# Changing a minibinder against beta/gamma crystallin

The target is a beta/gamma crystallin from Actinomycetes.

Target sequence: MRRTATALGCLALATALPVASAAPAQAAQGTLTVGFQRFENPSGCYTASLWPMSVQNDADTRAVVYSGPDCTGEQVGVVEPGESGVFEFGTSVRID

Starting minibinder: SSIIRFLEYYLRNGGADDEVLEAYRFFKAFYAINEELQEEYRRLRRNGGGNGDEADELYRIIQAFQEEFRPEFRRLVRLVRRLRRRLRR

Predicted complex (target, then binder):
């Protein structure tokens, strides 16, 4: 059983308006990789399926790592755009 | 592993008690197994060639291994976080 975020559905919605709306202002642009899962144009919270949580932030906004699932608990780390990290105390990551 | 390095530092600097040593032994064993399993999974994913079912099965094995030790892992992670906060003061 995989706890992949439902962000894939969100990505589909983001592509529904490809034209005049020059900018979806709703999501980070780029790719967030959490463990072995890739999320294009990520938005919201992603809970890791395996530990320790690895985060690679190839998007344009910072990602914030939390100690609990679903971005609960305390903040335990930050991954700036273009950076990556392994978070032994992290369970989820938020990027907006 | 930053947890293992921290616990080694803590034990060297006079912080040794049974609970800290228990945590150290747990994380050493846990990460040794976990890292080997996940590296094998990465290898199977990179090397394709009919490894799809094998990789999926290994992924499930890793999940089961981690779930078996989730309560102990979470308990000992909380201990480590408390110790880290105390030393920063």
């Amino acid at each position: 059983m995989r706890r992949t975020a439902t962000a894939l559905g969100c990505l589909a919605l983001a592509t529904a308006l490809p034209v005049a709306s020059a900018a979806p202002a709703q999501a980070a642009q780029g790719t967030l990789t959490v463990g072995f899962q890739r999320f294009e144009n990520p938005s919201g919270c992603y809970t890791a399926s395996l530990w320790p949580m690895s985060v690679q932030n190839d998007a344009d906004t910072r990602a914030v790592v939390y100690s609990g699932p679903d971005c609960t608990g305390e903040q335990v780390g930050v991954v700036e755009p273009g950076e990556s990290g392994v978070f032994e105390f992290g369970t989820s990551v938020r990027i907006d | 592993s930053s947890i293992i390095r921290f616990l080694e530092y803590y034990l060297r600097n006079g912080g040794a008690d049974d609970e800290v040593l228990e945590a150290y032994r747990f994380f050493k064993a846990f990460y040794a197994i976990n890292e080997e399993l996940q590296e094998e999974y990465r290898r199977l994913r990179r090397n394709g060639g009919g490894n799809g079912d094998e990789a999926d099965e290994l992924y499930r094995i890793i999940q089961a291994f981690q779930e078996e030790f989730r309560p102990e892992f979470r308990r000992l992670v909380r201990l480590v976080r408390r110790l880290r906060r105390r030393l920063r003061r």

Nothing here was measured: every structure and outcome is a computed prediction.

## Y41L+F73S+R81H

Assume Y41L+F73S+R81H were introduced. Is binding predicted to drop? No, it is predicted to stay about level. Leu41 still meets the target's Phe36, and His81 replaces a salt bridge to the target's Glu74 with a hydrogen bond. Ser73 and Arg70 lose the target's Trp51, but binder Phe27 and Tyr31 reach it, perhaps compensating. The starting design remains the current lead.

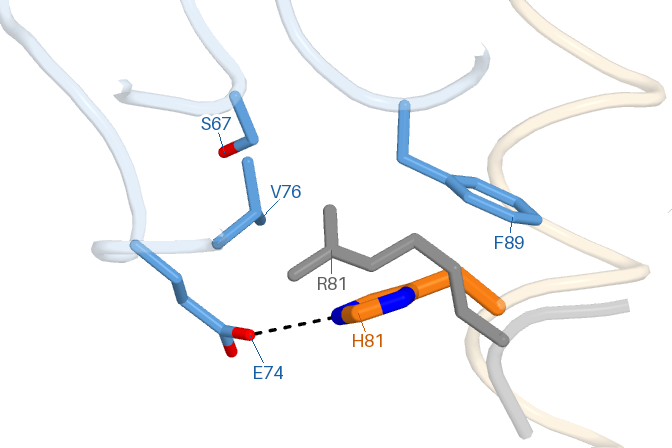
R81H near the target's Ser67, Glu74, Val76 and Phe89, with the old side chain gray, the new one orange and target residues blue. Each close-up shows one of several predicted models, with close polar atoms joined by dashes; some don't hold up in repeat predictions, and the text doesn't count them.

## Q38I+Q66H+R70K

Does Q38I+Q66H+R70K improve, impair or maintain binding? It likely impairs it severely, and the mutant cannot be placed reliably on the target. In the current lead, binder Gln38 and Gln66 hydrogen-bond to the backbone of the target's Trp51, while Arg70 lies against that residue. Disturbing all three together may be too much.

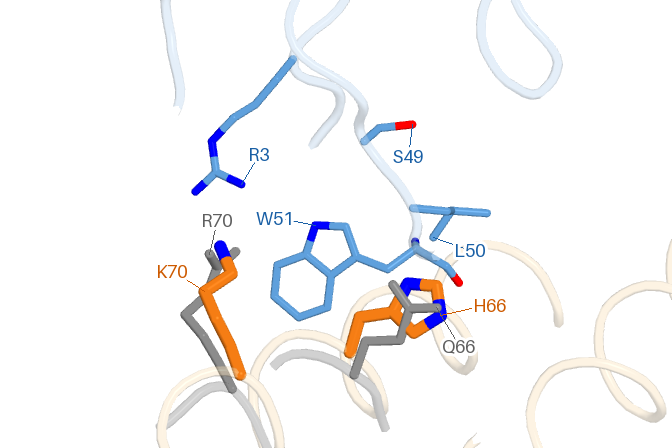
Q66H+R70K overlaid on the earlier pose, near the target's Ser49, Leu50 and Trp51.

## I3P+Q66R+R81A

Is complex formation favored or disfavored by I3P+Q66R+R81A? Strongly disfavored, the model predicts, with no dependable binding position. Proline lacks a backbone NH, which may cost Ile3's hydrogen bond to the target's Glu88. Alanine cannot keep the salt bridge to the target's Glu74, and Gln66 is replaced too, so no single cause emerges.

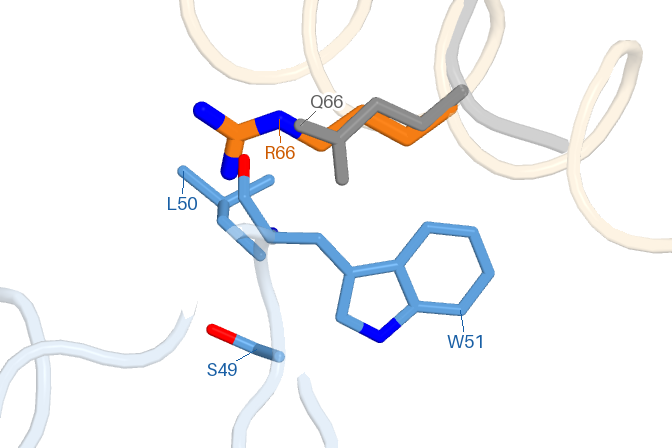
Q66R overlaid on the earlier pose, beside the target's Ser49, Leu50 and Trp51.

## Y31N+Q66Y+R70K

Suppose we make Y31N+Q66Y+R70K. Is binding predicted to fall? Yes, steeply, and the docking becomes uncertain. Binder Tyr31 covers the target's Pro52 and hydrogen-bonds to its Glu88, a span probably beyond asparagine. Tyrosine at 66 might also crowd the target's Leu50 and Trp51.

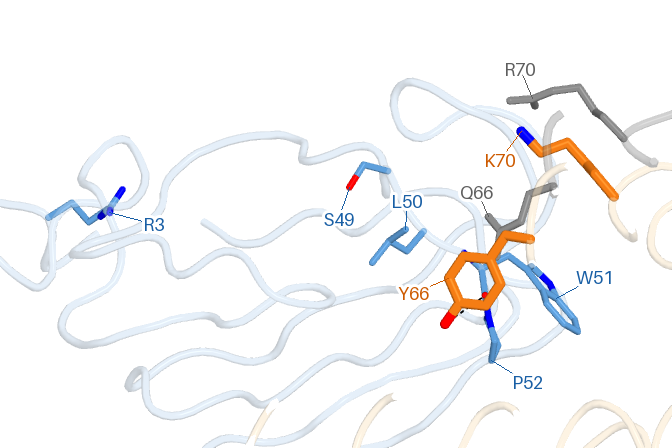
Q66Y+R70K with the target's Ser49, Leu50, Trp51 and Pro52.

## I3L+Q66N+V80I

Would you expect I3L+Q66N+V80I to improve, impair or maintain binding? It likely impairs it greatly, leaving no trustworthy arrangement. Binder Ile3 rests on the target's Glu88 and Phe89, Val80 grazes that same Phe89, and Gln66 holds the target's Trp51 backbone. Each change is conservative, and these contacts do not explain so large a loss.

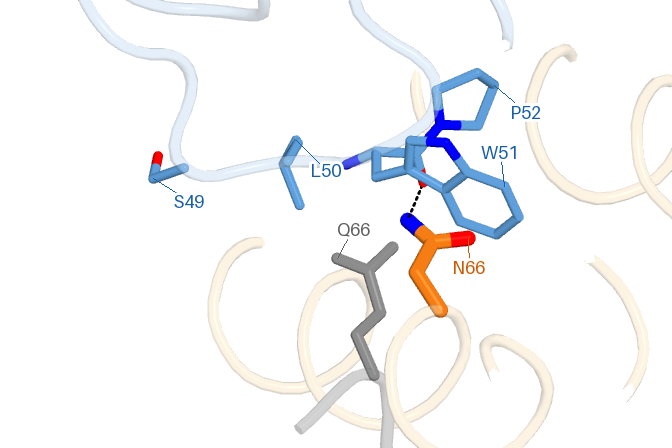
Q66N with the target's Ser49, Leu50, Trp51 and Pro52.

## R45S

Does R45S favor or disfavor the complex? Neither, according to the prediction. Binder Arg45 only brushes the target's Phe36, and serine makes no lasting contact, so there seems little to lose. The current lead stays.

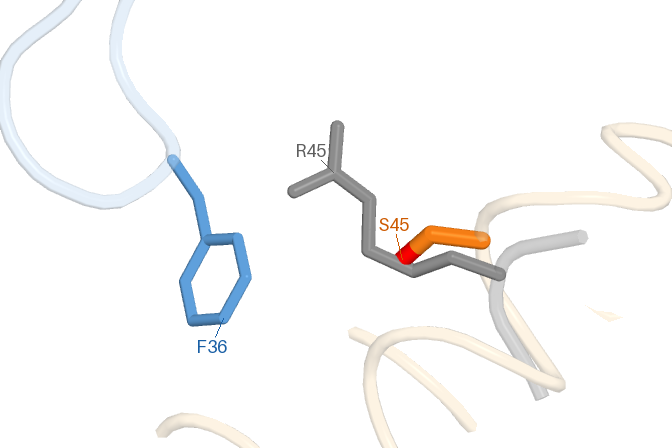
R45S beside the target's Phe36.

## Y31M+I62Y+R70Q

Assume Y31M+I62Y+R70Q were made. Is binding predicted to weaken? Yes, sharply, and the model finds no convincing placement. Methionine gives up Tyr31's ring and its hydrogen bond to the target's Glu88. Tyrosine may be too bulky where Ile62 meets the target's Leu50, and Arg70's contact with the target's Trp51 is also at stake. We cannot separate these effects.

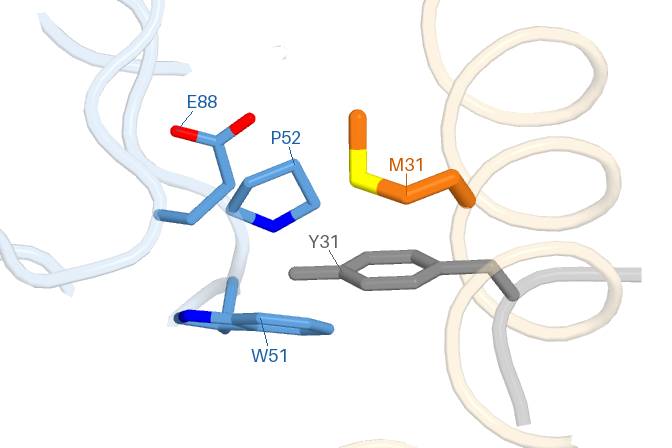
Y31M near the target's Trp51, Pro52 and Glu88.

## F73Y

Does F73Y improve, impair or maintain binding? It likely improves it. The ring at this third-helix position stays against the target's Trp51, while the added hydroxyl hydrogen-bonds to the backbone of the target's Glu88. Linking two target loops through one side chain plausibly explains the gain. Binder Tyr59 also reaches the target's Phe36. This mutant becomes the current lead.

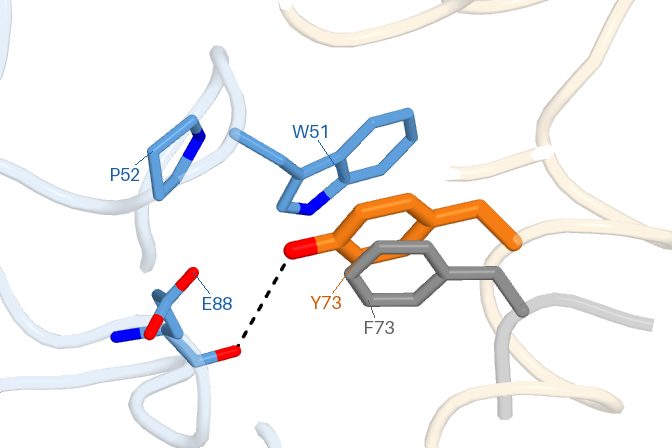
F73Y with the target's Trp51, Pro52 and Glu88.

## Y31F

Is complex formation favored or disfavored by Y31F? Disfavored, in the prediction. This second-helix ring still lies against the target's Pro52 and Glu88, but without a hydroxyl it cannot hydrogen-bond to the glutamate. That lost bond is the probable cost, and the current lead keeps Tyr31.

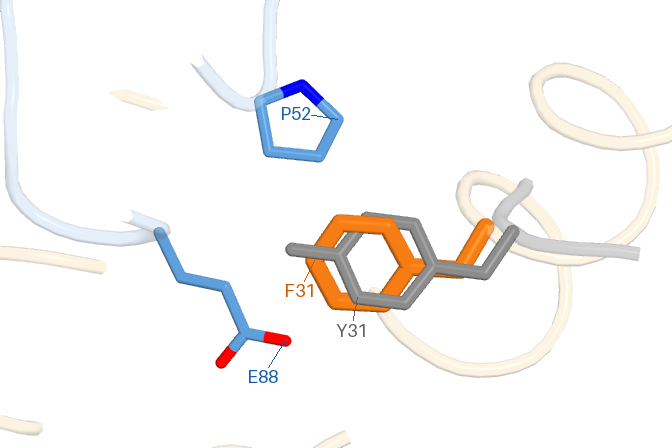
Y31F beside the target's Pro52 and Glu88.

## S2V+Y31F+Q66N

Now introduce S2V+Y31F+Q66N. Is binding predicted to drop? No, it is predicted to rise. Val2 and Phe31 each lose a side-chain hydrogen bond to the target's Glu88, though Val2 keeps its backbone bond. The shorter Asn66 still touches the target's Leu50 and bonds to its Trp51 backbone.

These contacts do not explain the gain. Y31F alone is unfavorable and Q66N appeared in an earlier, much poorer mutant, so context seems to matter. All three changes enter the current lead.

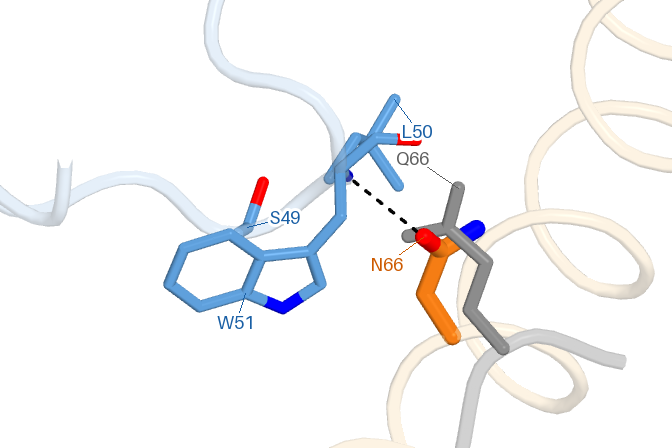
Q66N beside the target's Ser49, Leu50 and Trp51.

## Y41F+Y73I+V80S

Will Y41F+Y73I+V80S improve, impair or maintain binding? It likely maintains it. Phe41 and Ser80 keep their contacts with the target's Phe36 and Phe89, respectively. Ile73 still touches the target's Trp51 but loses the bond to its Glu88 backbone. Binder Phe27, Phe31 and Gln38 newly engage that tryptophan, perhaps offsetting the loss. The current lead is unchanged.

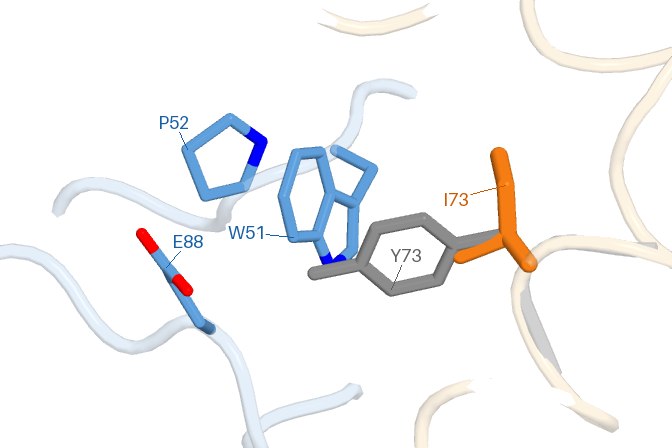
Y73I with the target's Trp51, Pro52 and Glu88.

## N34R+R42Y+R70A

Is the complex favored or disfavored by N34R+R42Y+R70A? Heavily disfavored, by prediction, with no well-defined position on the target. Binder Asn34 hydrogen-bonds to the target's Trp51 backbone, where a long arginine may not fit. Arg42 and Arg70 lean on the target's Phe36 and Trp51, respectively, so any of the changes could contribute.

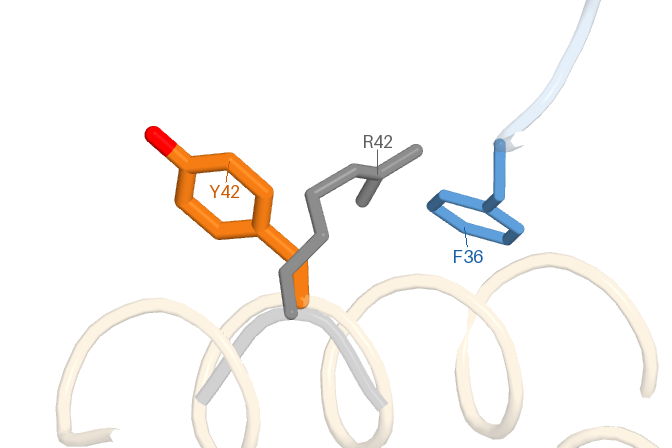
R42Y overlaid on the earlier pose, next to the target's Phe36.

## I62L

Assume I62L were introduced. Is binding predicted to decline? No, it is predicted to strengthen. Binder Ile62 sits against the target's Leu50, whereas leucine only skims that residue and the target's Phe36, so contacts offer no clear reason. Leucine generally suits helices better, which might help. The current lead takes Leu62.

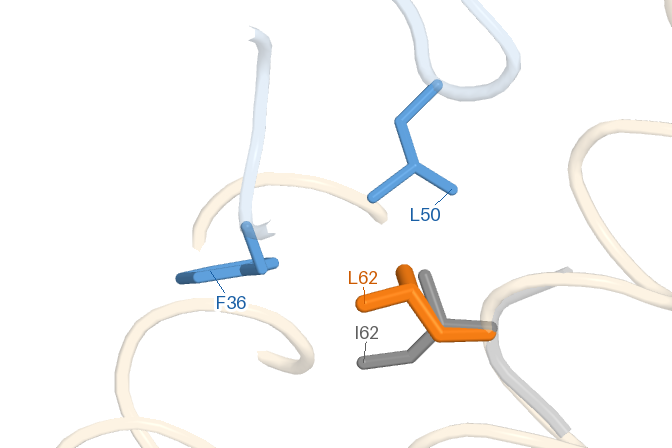
I62L near the target's Phe36 and Leu50.

## Q63L+R74H

Does Q63L+R74H improve, impair or maintain binding? It likely improves it. Binder Gln63 hardly reaches the target's Leu50, but leucine settles against it, pairing two nonpolar side chains. Binder position 74 trades arginine's contact with the target's Pro69 for histidine's with its Trp51 and Thr91. Either change could be responsible, and both are carried forward.

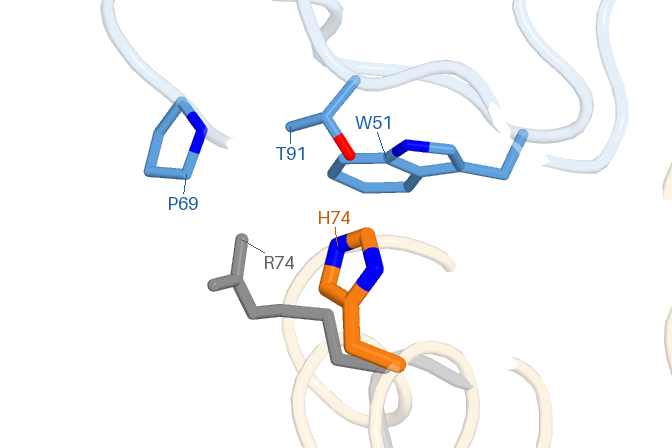
R74H with the target's Trp51, Pro69 and Thr91.

## F31K+Q38I

Does F31K+Q38I favor or disfavor complex formation? Neither, as modelled. Lys31 leaves the target's Pro52 and Glu88 for its Trp51, while Ile38 touches the target's Phe36 as glutamine did. Binder Phe27 gains contact with the tryptophan as Asn66, Arg70 and His74 lose their packing there. The exchanges appear to cancel, and the current lead stands.

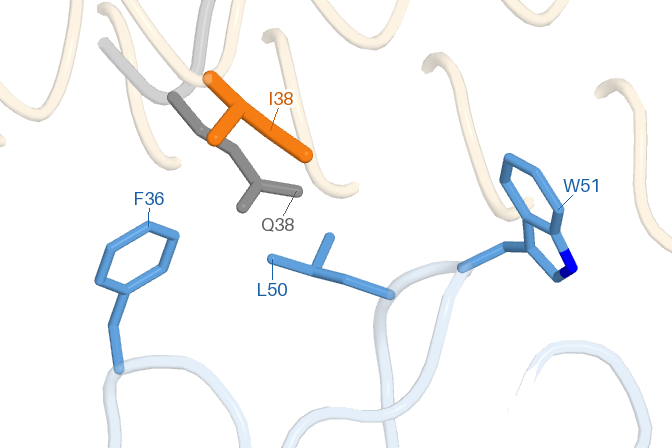
Q38I near the target's Phe36, Leu50 and Trp51.

## R42F+R81Y+R84V

Suppose R42F+R81Y+R84V were made. Is binding predicted to drop? Yes, by a wide margin. Phe42 and Val84 lose the contacts their arginines made with the target's Phe36 and Phe89, respectively. Tyr81 hydrogen-bonds to the target's Glu74 and touches its Val76 and Phe89, while binder Arg85 takes over the salt bridge. That apparently cannot replace long arginines lying along aromatic rings.

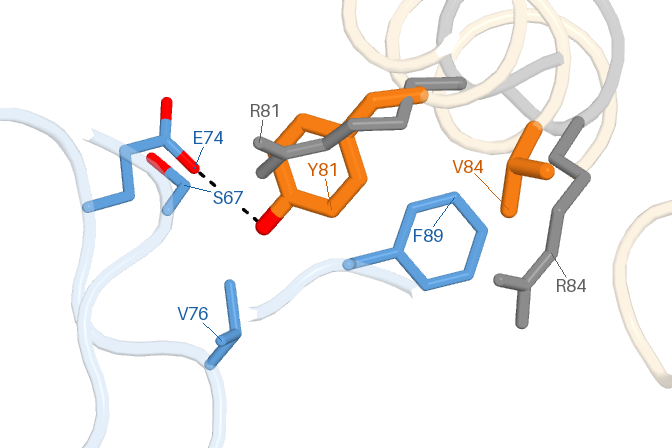
R81Y+R84V with the target's Ser67, Glu74, Val76 and Phe89.

## D56E+R70S+V77A

Would D56E+R70S+V77A improve, impair or maintain binding? It likely improves it. Ser70 keeps arginine's contact with the target's Trp51 and adds a hydrogen bond, and binder His74 now hydrogen-bonds to the target's Thr91. Position 56 stays off the interface, and Ala77 largely withdraws from the target's Phe89. The new bonds are plausible causes, though no change is isolated. All three are kept.

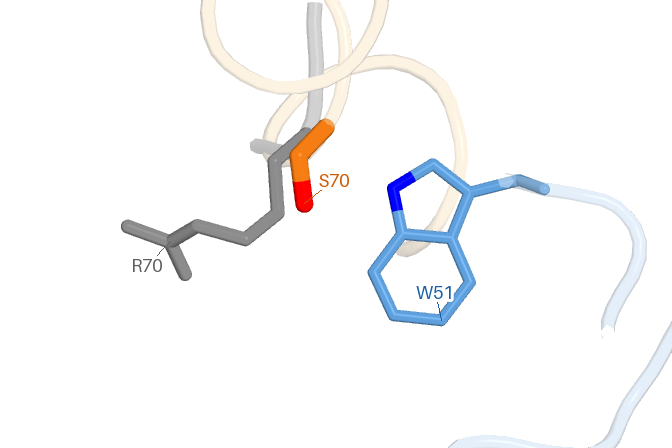
R70S beside the target's Trp51.

## What this target wants from a binder

That last mutant is the best overall, predicted to bind far better than the start through a confidently modelled interface. It carries S2V+Y31F+D56E+I62L+Q63L+Q66N+R70S+F73Y+R74H+V77A.

Final sequence: SVIIRFLEYYLRNGGADDEVLEAYRFFKAFFAINEELQEEYRRLRRNGGGNGDEAEELYRILLAFNEEFSPEYHRLARLVRRLRRRLRR

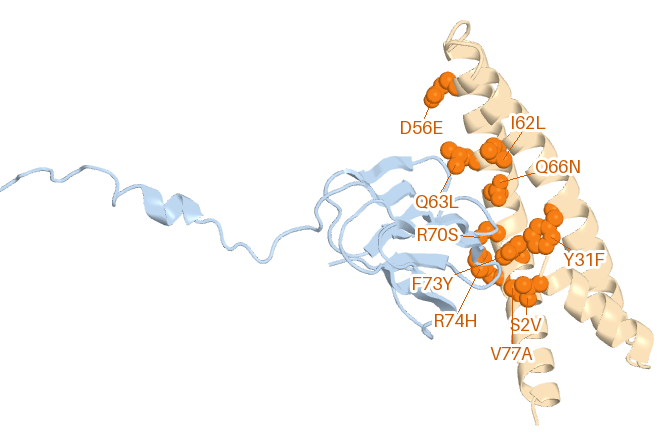
The whole final complex, with the target pale blue, the binder pale orange and side chains that differ from the start as orange spheres.

The predictions favor surrounding the target's Trp51 with rings and compact polar side chains. Binder Asn34 and Asn66 bond to its backbone, Ser70 adds another hydrogen bond, and Phe30, Tyr73 and His74 lie against it. Tyrosine at 73 also reaches the backbone of the target's Glu88, a residue held by the binder's first three positions and touched by Phe31.

The target's Leu50 is best met by leucines at binder positions 62 and 63. Its Phe36 and Phe89 suit long or aromatic neighbors, including binder Tyr41, Arg42, Tyr59 and Arg84, while its Glu74 pairs with binder Arg81 and Arg85.

The predictions argue against replacing arginines 42, 81 and 84 together, or removing Tyr31's hydroxyl on its own. Bulky substitutions at binder positions 34, 62 and 66 also deserve caution, although they appear only alongside other changes.